User: The target is NAD(P)H-hydrate epimerase from Oscillospiraceae.

Target sequence: MKLASAAQMKELDRQAIEERGIPSIELMERAASGIAETVAGLLPRRSGKCRTAVLCGAGNNGGDGIAAARLLHLRGIRVRAFLAGSYEKLTPDALEMTRRLSECGVELEPFDPDSADQRAWVLGADVCVDALFGVGLSRDIAPESPYAPAVDWMNESRGTVVAADIASGVAADSGRVLGRAVRADRTVTFSLA

Starting nanobody, numbered sequentially: QVQLQESGGGLVQAGGSLRLSCAASGSIFRIVRNDWDRQAPGKQRELVATIYLDGTAKYADSVKGRFTISRDNAKNTVYLQMNSLKPEDTAVYYCNAMEDVRGYDFEEYWGQGTQVTVSS

The two are predicted to dock like this:
Amino acid sequence: MKLASAAQMKELDRQAIEERGIPSIELMERAASGIAETVAGLLPRRSGKCRTAVLCGAGNNGGDGIAAARLLHLRGIRVRAFLAGSYEKLTPDALEMTRRLSECGVELEPFDPDSADQRAWVLGADVCVDALFGVGLSRDIAPESPYAPAVDWMNESRGTVVAADIASGVAADSGRVLGRAVRADRTVTFSLA
Amino acid sequence: QVQLQESGGGLVQAGGSLRLSCAASGSIFRIVRNDWDRQAPGKQRELVATIYLDGTAKYADSVKGRFTISRDNAKNTVYLQMNSLKPEDTAVYYCNAMEDVRGYDFEEYWGQGTQVTVSS
Repeated sequence: MKLASAAQMKELDRQAIEERGIPSIELMERAASGIAETVAGLLPRRSGKCRTAVLCGAGNNGGDGIAAARLLHLRGIRVRAFLAGSYEKLTPDALEMTRRLSECGVELEPFDPDSADQRAWVLGADVCVDALFGVGLSRDIAPESPYAPAVDWMNESRGTVVAADIASGVAADSGRVLGRAVRADRTVTFSLA
Repeated sequence: QVQLQESGGGLVQAGGSLRLSCAASGSIFRIVRNDWDRQAPGKQRELVATIYLDGTAKYADSVKGRFTISRDNAKNTVYLQMNSLKPEDTAVYYCNAMEDVRGYDFEEYWGQGTQVTVSS
């Protein structure tokens, strides 16, 4: 048995940290897969006409939604993804998932609360995915917030609402409504197994 | 622009096996999903098996464990391996392909069908 040098031990420590850790983008892909499976399970197996709407924030919860939209599209499910926020605020992982969505031929549309077209899609969707906020939300959603119409549209939708992580507007630690909340029918939680 | 042709049907005794093929031809961009349906005389069409682009497969309860759907991307061909066949599997089998046509829309294509007859 040979004793490792100090340099060899340092390299072994670096490898253990990096190689044992899962890159954040892979965690997002796994979360998105869970969302996509849940959505697909709520739809008829033969359903080229069913619609899914994905409402995304610019954070990593939004990135999960953006990635899920790609996975849904690549399963032949009609999906539109809307960004309630600015493209400049996308986290690095959410930005990468936006690029991947564009590569499969679907664009991340800016959410426009005055768009009759977007509203018709969201209200008429068979499934809505709430990817606005995750467990990190700590502030009330004010009536004048650009997120308030997105919350309202999902609550008005005829379809099933699936929350990514936790229903937007619900405090993760208390369950208390933060001004306004999505009423989710299903919640997909993320954990490493 | 995608044309589908089924083959491999025929007459087989109960307990036997058949392998159906569905070859896609024409101008193909990206097929995201393939299905096999079947329709027995006087019955409604039944979705039997699905395979997605990522290789994930799903089956009707009536065929789970007996049928296997698979896809050979190099040949643009989808297969249905049917084992432990029963007389109630007698039907015309149709293949379907769902093609991505960009954006949030898709086109569906159907084959003309191939007869499978399982005798007791």

Every structure and binding outcome here is a prediction from a modeled interface, not a measurement. What does R30L+Y52L+K58R do?

Model: Computed binding goes down sharply. In the parent sequence, binder Arg30 hydrogen-bonds to the backbone of target Cys104, Tyr52 rests against target Arg75, and Lys58 forms a salt bridge with target Glu37. The variant has no reliable pose, so the loss cannot be assigned to any one mutation.

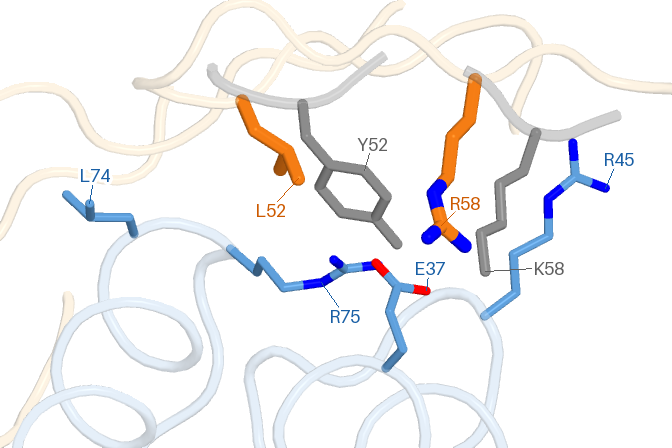
K58R and Y52L near target Glu37, Arg45 and Arg75, with old side chains gray, new ones orange and target residues blue. Here and below, any dashes link polar atoms that lie close in one sampled model; the text follows the consensus of the predictions, so the two can differ.

User: What about G103W+D105Q+F106Y in CDR3?

Model: It is predicted to be strongly deleterious, and the binder cannot be placed with confidence. Its Gly103 normally hydrogen-bonds to target His73 and Gly105, Asp105 pairs with target Arg78, and Phe106 lies across target His73, Gly76, Ile77 and Arg78. Added bulk or the missing charge could each disrupt this fit.

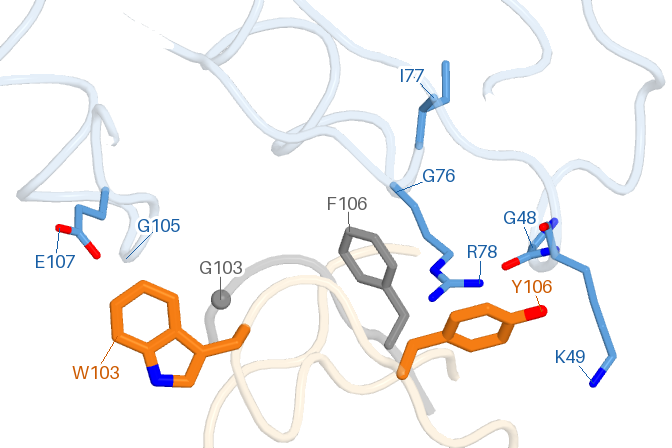
F106Y and G103W with target Gly76, Ile77, Arg78 and Gly105.

User: And Y52I+T56F+K58R?

Model: This variant badly underperforms in silico, with no dependable pose. All the mutated CDR2 residues sit around target Arg75, which Tyr52 packs against and Thr56 hydrogen-bonds to. Removing both the ring and the hydroxyl may leave that arginine poorly accommodated.

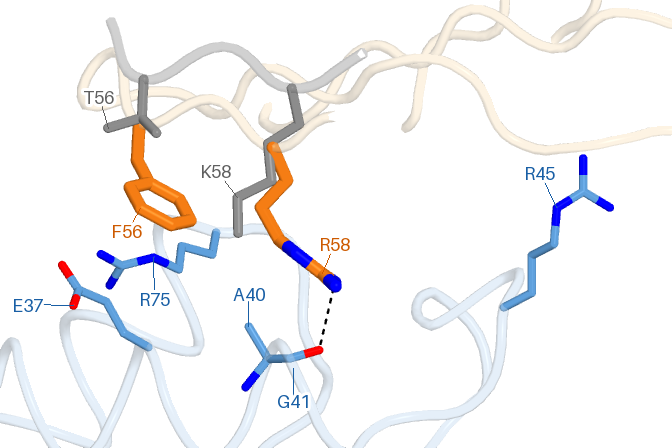
K58R and T56F with target Glu37, Arg45 and Arg75.

User: How does M98R fare?

Model: It is predicted to be beneficial and becomes the parent sequence. Met98 in CDR3 only packs against target Gly76. Arginine keeps that contact and adds hydrogen bonds to the backbone of target Gly48 and Gly76. Its long, polar-tipped side chain seems well suited to the exposed carbonyls of these loop glycines.

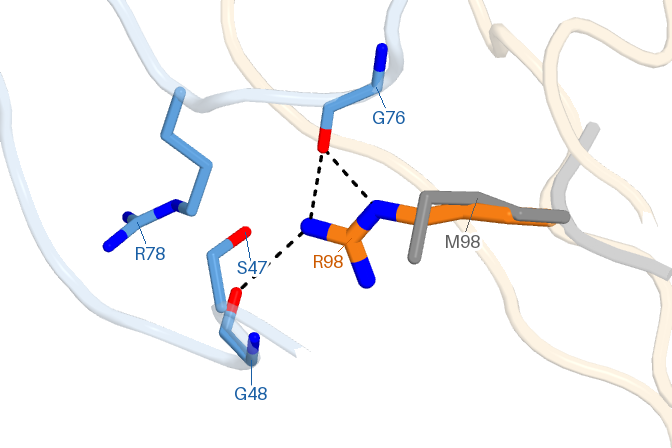
M98R with target Ser47, Gly48, Gly76 and Arg78.

User: What happens with D100V?

Model: Computed binding falls steeply. Binder Asp100 both hydrogen-bonds to and packs against target His73, whereas valine only packs. Elsewhere, binder Val32 loses target Leu74 and Asp54 loses its salt bridge to target Arg75, although Asp35 gains packing on target Arg46. These scattered changes suggest that valine shifts how the binder sits.

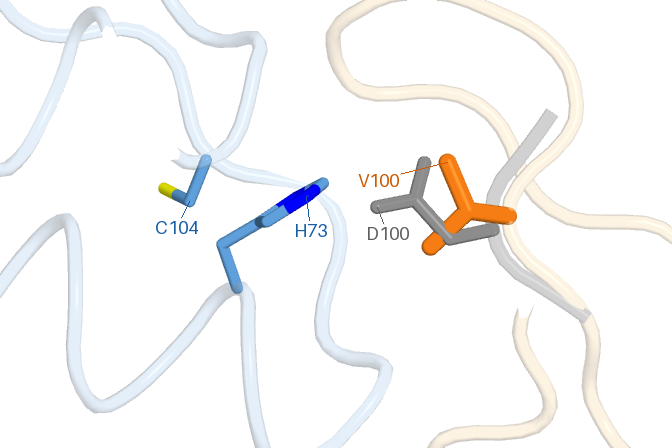
D100V with target His73 and Cys104.

User: And L53I+E99Q+E108D?

Model: It outperforms the parent sequence in silico, and all three mutations are carried forward. In CDR2, Leu53 only grazes target Leu74, while isoleucine packs against it. In CDR3, position 99 has no stable contact either way, and position 108 loses a marginal one with target Arg46. Better hydrophobic fit is plausible, but no mutation is tested alone.

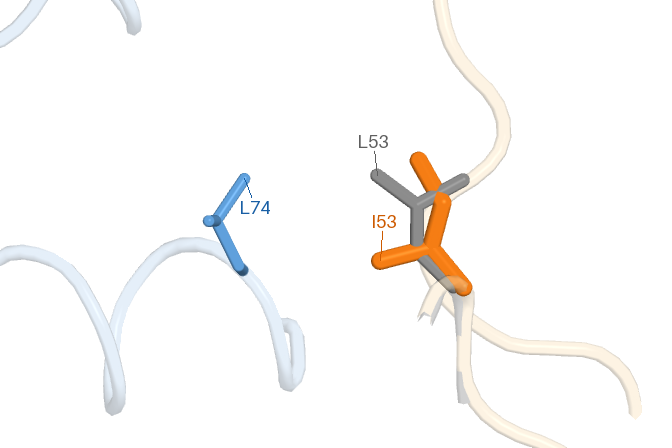
L53I with target Leu74.

User: What does T50D+R102Q+F106H do?

Model: It is predicted to be deleterious. Binder Asp50 turns a faint contact with target Arg45 into a salt bridge, while Gln102 loses a slight touch on target Gly105. His106 gains a hydrogen bond to the backbone of target His73 but no longer packs on Arg78. The new polar contacts may not repay the loss of phenylalanine's broader coverage.

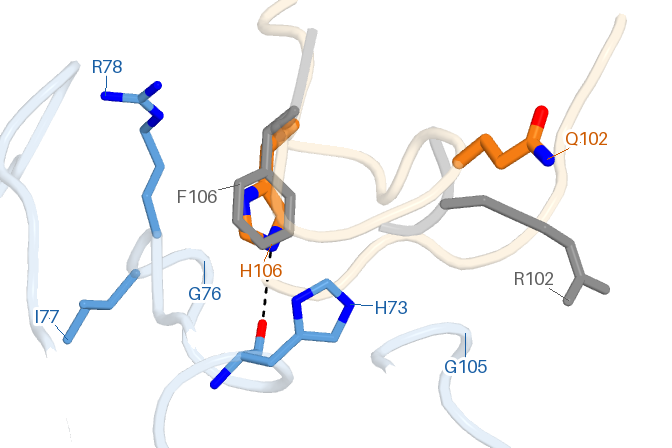
F106H and R102Q with target His73, Gly76, Arg78 and Gly105.

User: How about R30Y+Y52W+F106E?

Model: Computed binding drops a long way, and no credible pose emerges. The mutations alter the binder's packing on target Cys104, Arg75 and the His73 to Arg78 patch, respectively. Glutamate is probably a poor substitute for a ring lying across that patch, though the other mutations may contribute.

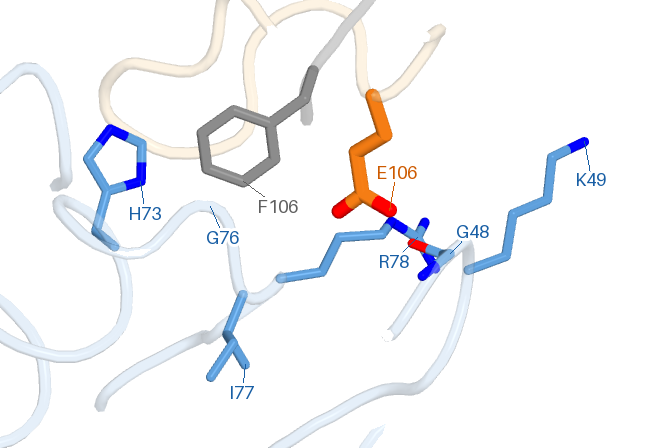
F106E laid onto the parent's pose, with target His73, Gly76, Ile77 and Arg78.

User: And D105Y?

Model: This mutation is predicted to be highly deleterious. Binder Asp105 forms a salt bridge with target Arg78, and tyrosine finds no lasting contact in its place. With nothing else mutated, the charge pair looks important.

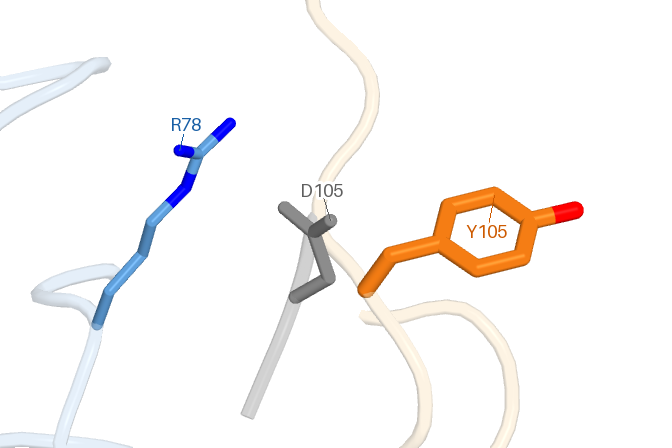
D105Y with target Arg78.

User: What about Y52N?

Model: It underperforms by a wide margin in silico. Binder Tyr52 packs on target Arg75, and asparagine here is enough to leave the pose uncertain. An aromatic face suits arginine's flat, charged group, which a small amide probably cannot cover. Losing Tyr52 could also account for the earlier variants that replace it.

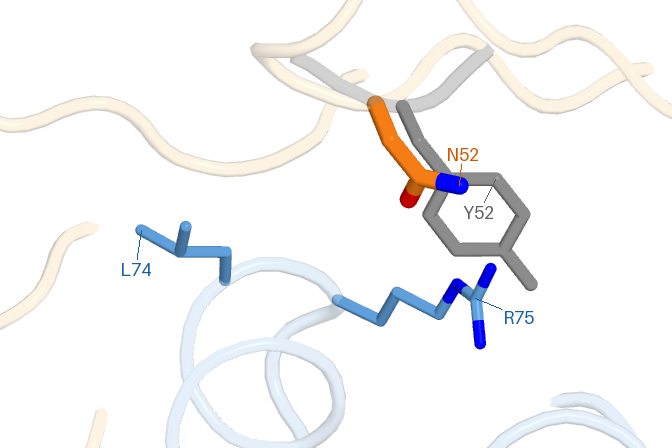
Y52N with target Leu74 and Arg75.

User: How does I53L+K58Q+Y59F compare?

Model: It is predicted to be neutral, so the parent sequence stays. Binder Leu53 loosens the contact with target Leu74, Gln58 removes a positive charge near target Arg75, and Phe59 brushes target Arg45 as tyrosine does. The effects may cancel or all be small, so the value of Ile53 remains unsettled.

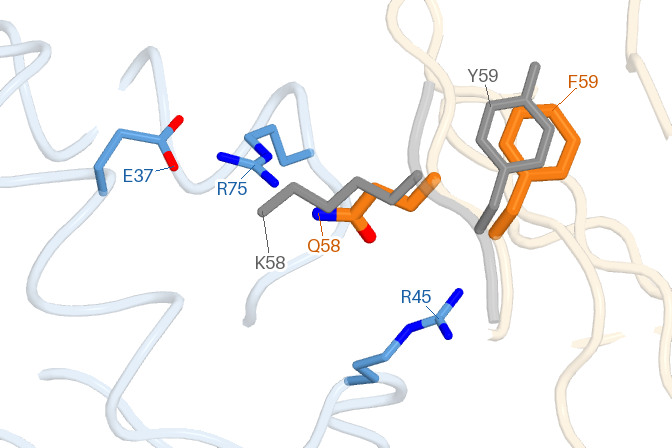
K58Q and Y59F with target Glu37, Arg45 and Arg75.

User: And D100T+Y104K+F106L?

Model: Computed binding goes down heavily, with no trustworthy pose. Besides altering the contact with target His73, the variant removes the CDR3 rings of Phe106 and Tyr104, the latter packing on target Arg80 and Trp121. Lysine would also bring positive charge toward Arg80. Any of these could be responsible.

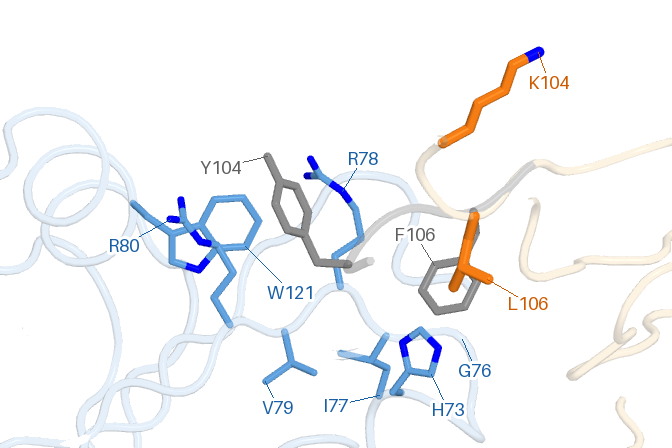
F106L and Y104K laid onto the parent's pose, with target His73, Arg78, Arg80 and Trp121.

User: What does R33E do?

Model: It is predicted to be strongly deleterious. Arg33 in CDR1 hydrogen-bonds to the backbone of target Arg45 and packs on target Arg46, despite their like charges. Glutamate only skims target Arg45, Arg75 and Gly76. Arginine's reach and hydrogen bonding apparently matter more here than matching the target's charge.

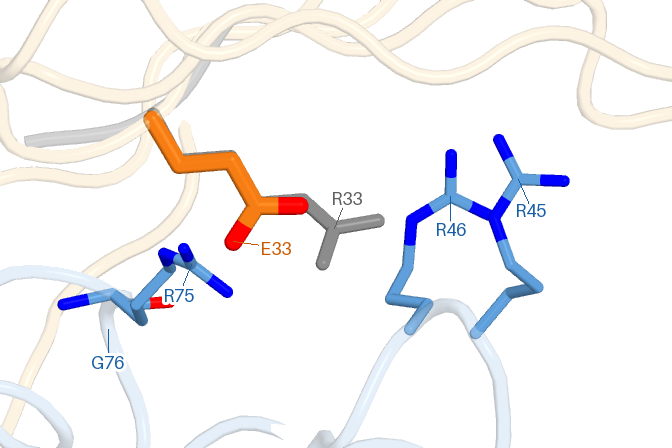
R33E with target Arg45, Arg46, Arg75 and Gly76.

User: What about R30L+N34T+D100S?

Model: Computed binding is essentially unchanged, and the parent sequence stands. Binder Leu30 trades packing on target Cys104 for light contact with it and Leu74, and position 34 stays out of steady contact. Ser100 keeps a hydrogen bond to target His73, while binder Arg98 gains packing on target Gly48. Position 100 does not seem to need a charge.

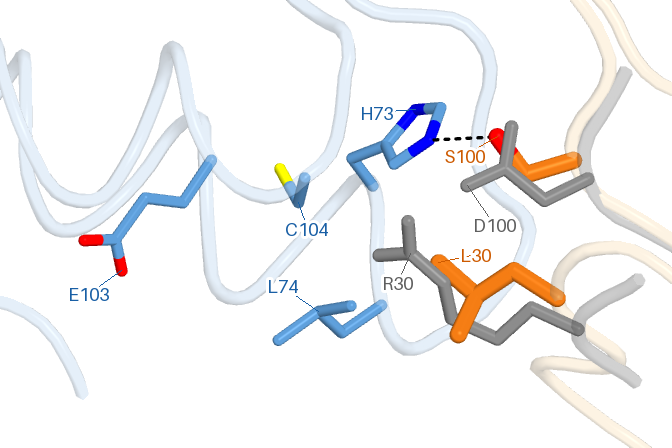
D100S and R30L with target His73, Leu74 and Cys104.

User: And R33E+R98K+Y104D?

Model: This variant greatly underperforms in silico and has no convincing pose. R33E is already costly alone. The other mutations replace the binder arginine that bonds to target Gly48 and Gly76 and the ring that lies on target Arg80 and Trp121, but their own effects cannot be separated.

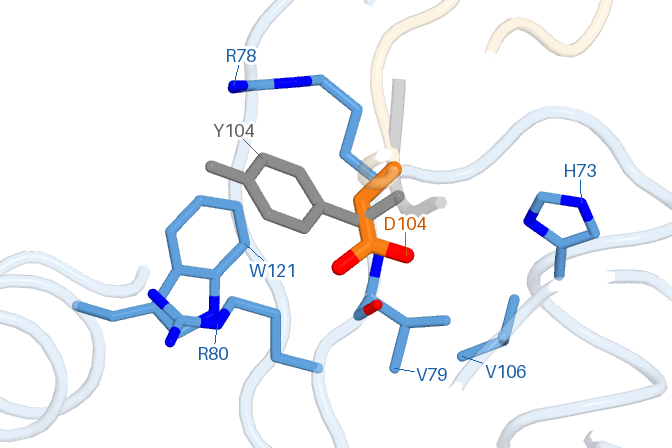
Y104D laid onto the parent's pose, with target Arg78, Arg80 and Trp121.

User: How does R30L+Q99L+D100P fare?

Model: It is predicted to be neutral and is not kept. Binder Leu30 just brushes target Leu74, Leu99 makes no steady contact, and Pro100 only grazes target His73. Binder Leu47 gains packing on target Arg46, and Tyr59 a backbone hydrogen bond to target Arg45. The hydrogen bond from position 100 is dispensable here, so valine's penalty may instead reflect its branched shape.

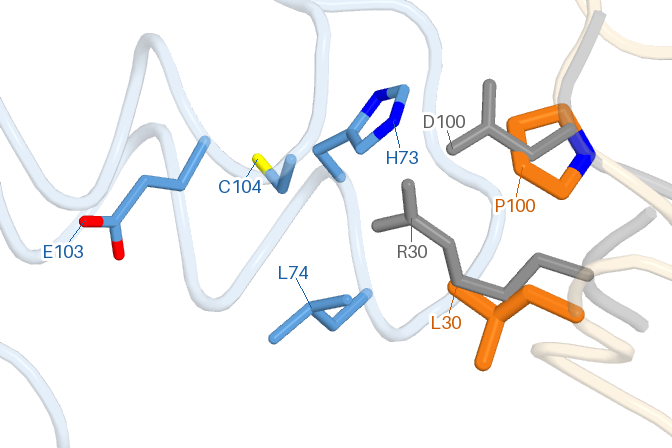
R30L and D100P with target His73, Leu74 and Cys104.

User: What about Y59K?

Model: Computed binding holds about level, leaving the parent sequence in place. Tyr59 in CDR2 has only a fringe contact with target Arg45, and lysine has no stable one. There is apparently little to lose here.

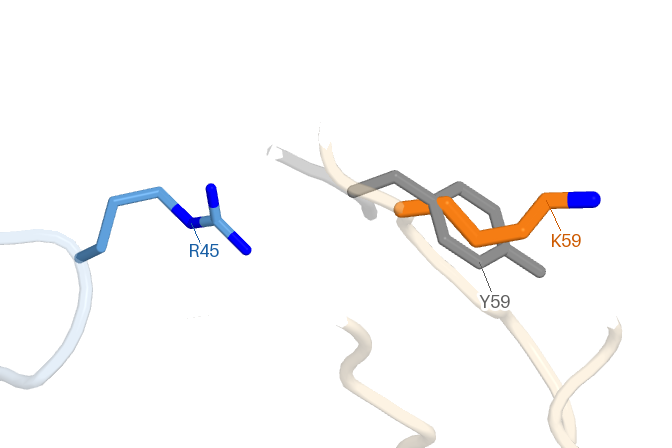
Y59K with target Arg45.

User: And V32D+Y52V+I53K?

Model: It is predicted to be severely deleterious, with no reliable pose. Binder Val32 and Ile53 both pack on target Leu74, and charged replacements should suit that hydrophobic side chain poorly. However, losing the Tyr52 ring from target Arg75 could explain the drop by itself.

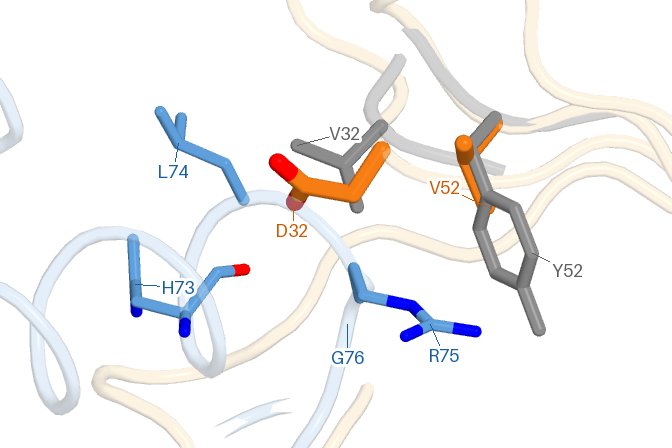
V32D and Y52V laid onto the parent's pose, with target Leu74 and Arg75.

User: Which design comes out best, and what does this target want?

Model: The best carries L53I+M98R+E99Q+E108D. It far outperforms the start in silico and has a confidently modeled interface.

Final sequence: QVQLQESGGGLVQAGGSLRLSCAASGSIFRIVRNDWDRQAPGKQRELVATIYIDGTAKYADSVKGRFTISRDNAKNTVYLQMNSLKPEDTAVYYCNARQDVRGYDFEDYWGQGTQVTVSS

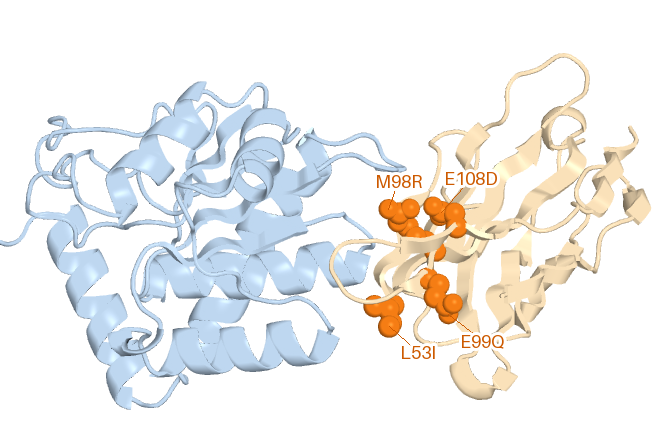
The whole final complex, with the target pale blue, the binder pale orange and the mutated side chains as orange spheres.

The predictions favor a binder that grips the target's arginine-rich stretches at Arg45 to Gly48 and His73 to Arg80. Single mutations give the clearest support for binder Arg98 reaching the backbone of target Gly48 and Gly76, Arg33 reaching the backbone of target Arg45, Tyr52 covering target Arg75, and Asp105 pairing with target Arg78.

Combined mutations suggest keeping aromatic rings at binder positions 104 and 106, and hydrophobic side chains at 32 and 53 against target Leu74. Binder Asp35 and Asp37 form salt bridges with target Arg46 but are untested. Positions 30 and 59 look tolerant, and 100 accepts serine or proline in combination.

The predictions disfavor valine at 100, replacing Tyr52, and adding acids simply because the target is basic: glutamate at 33 sharply lowers computed binding, and a new salt bridge from position 50 does not rescue its variant.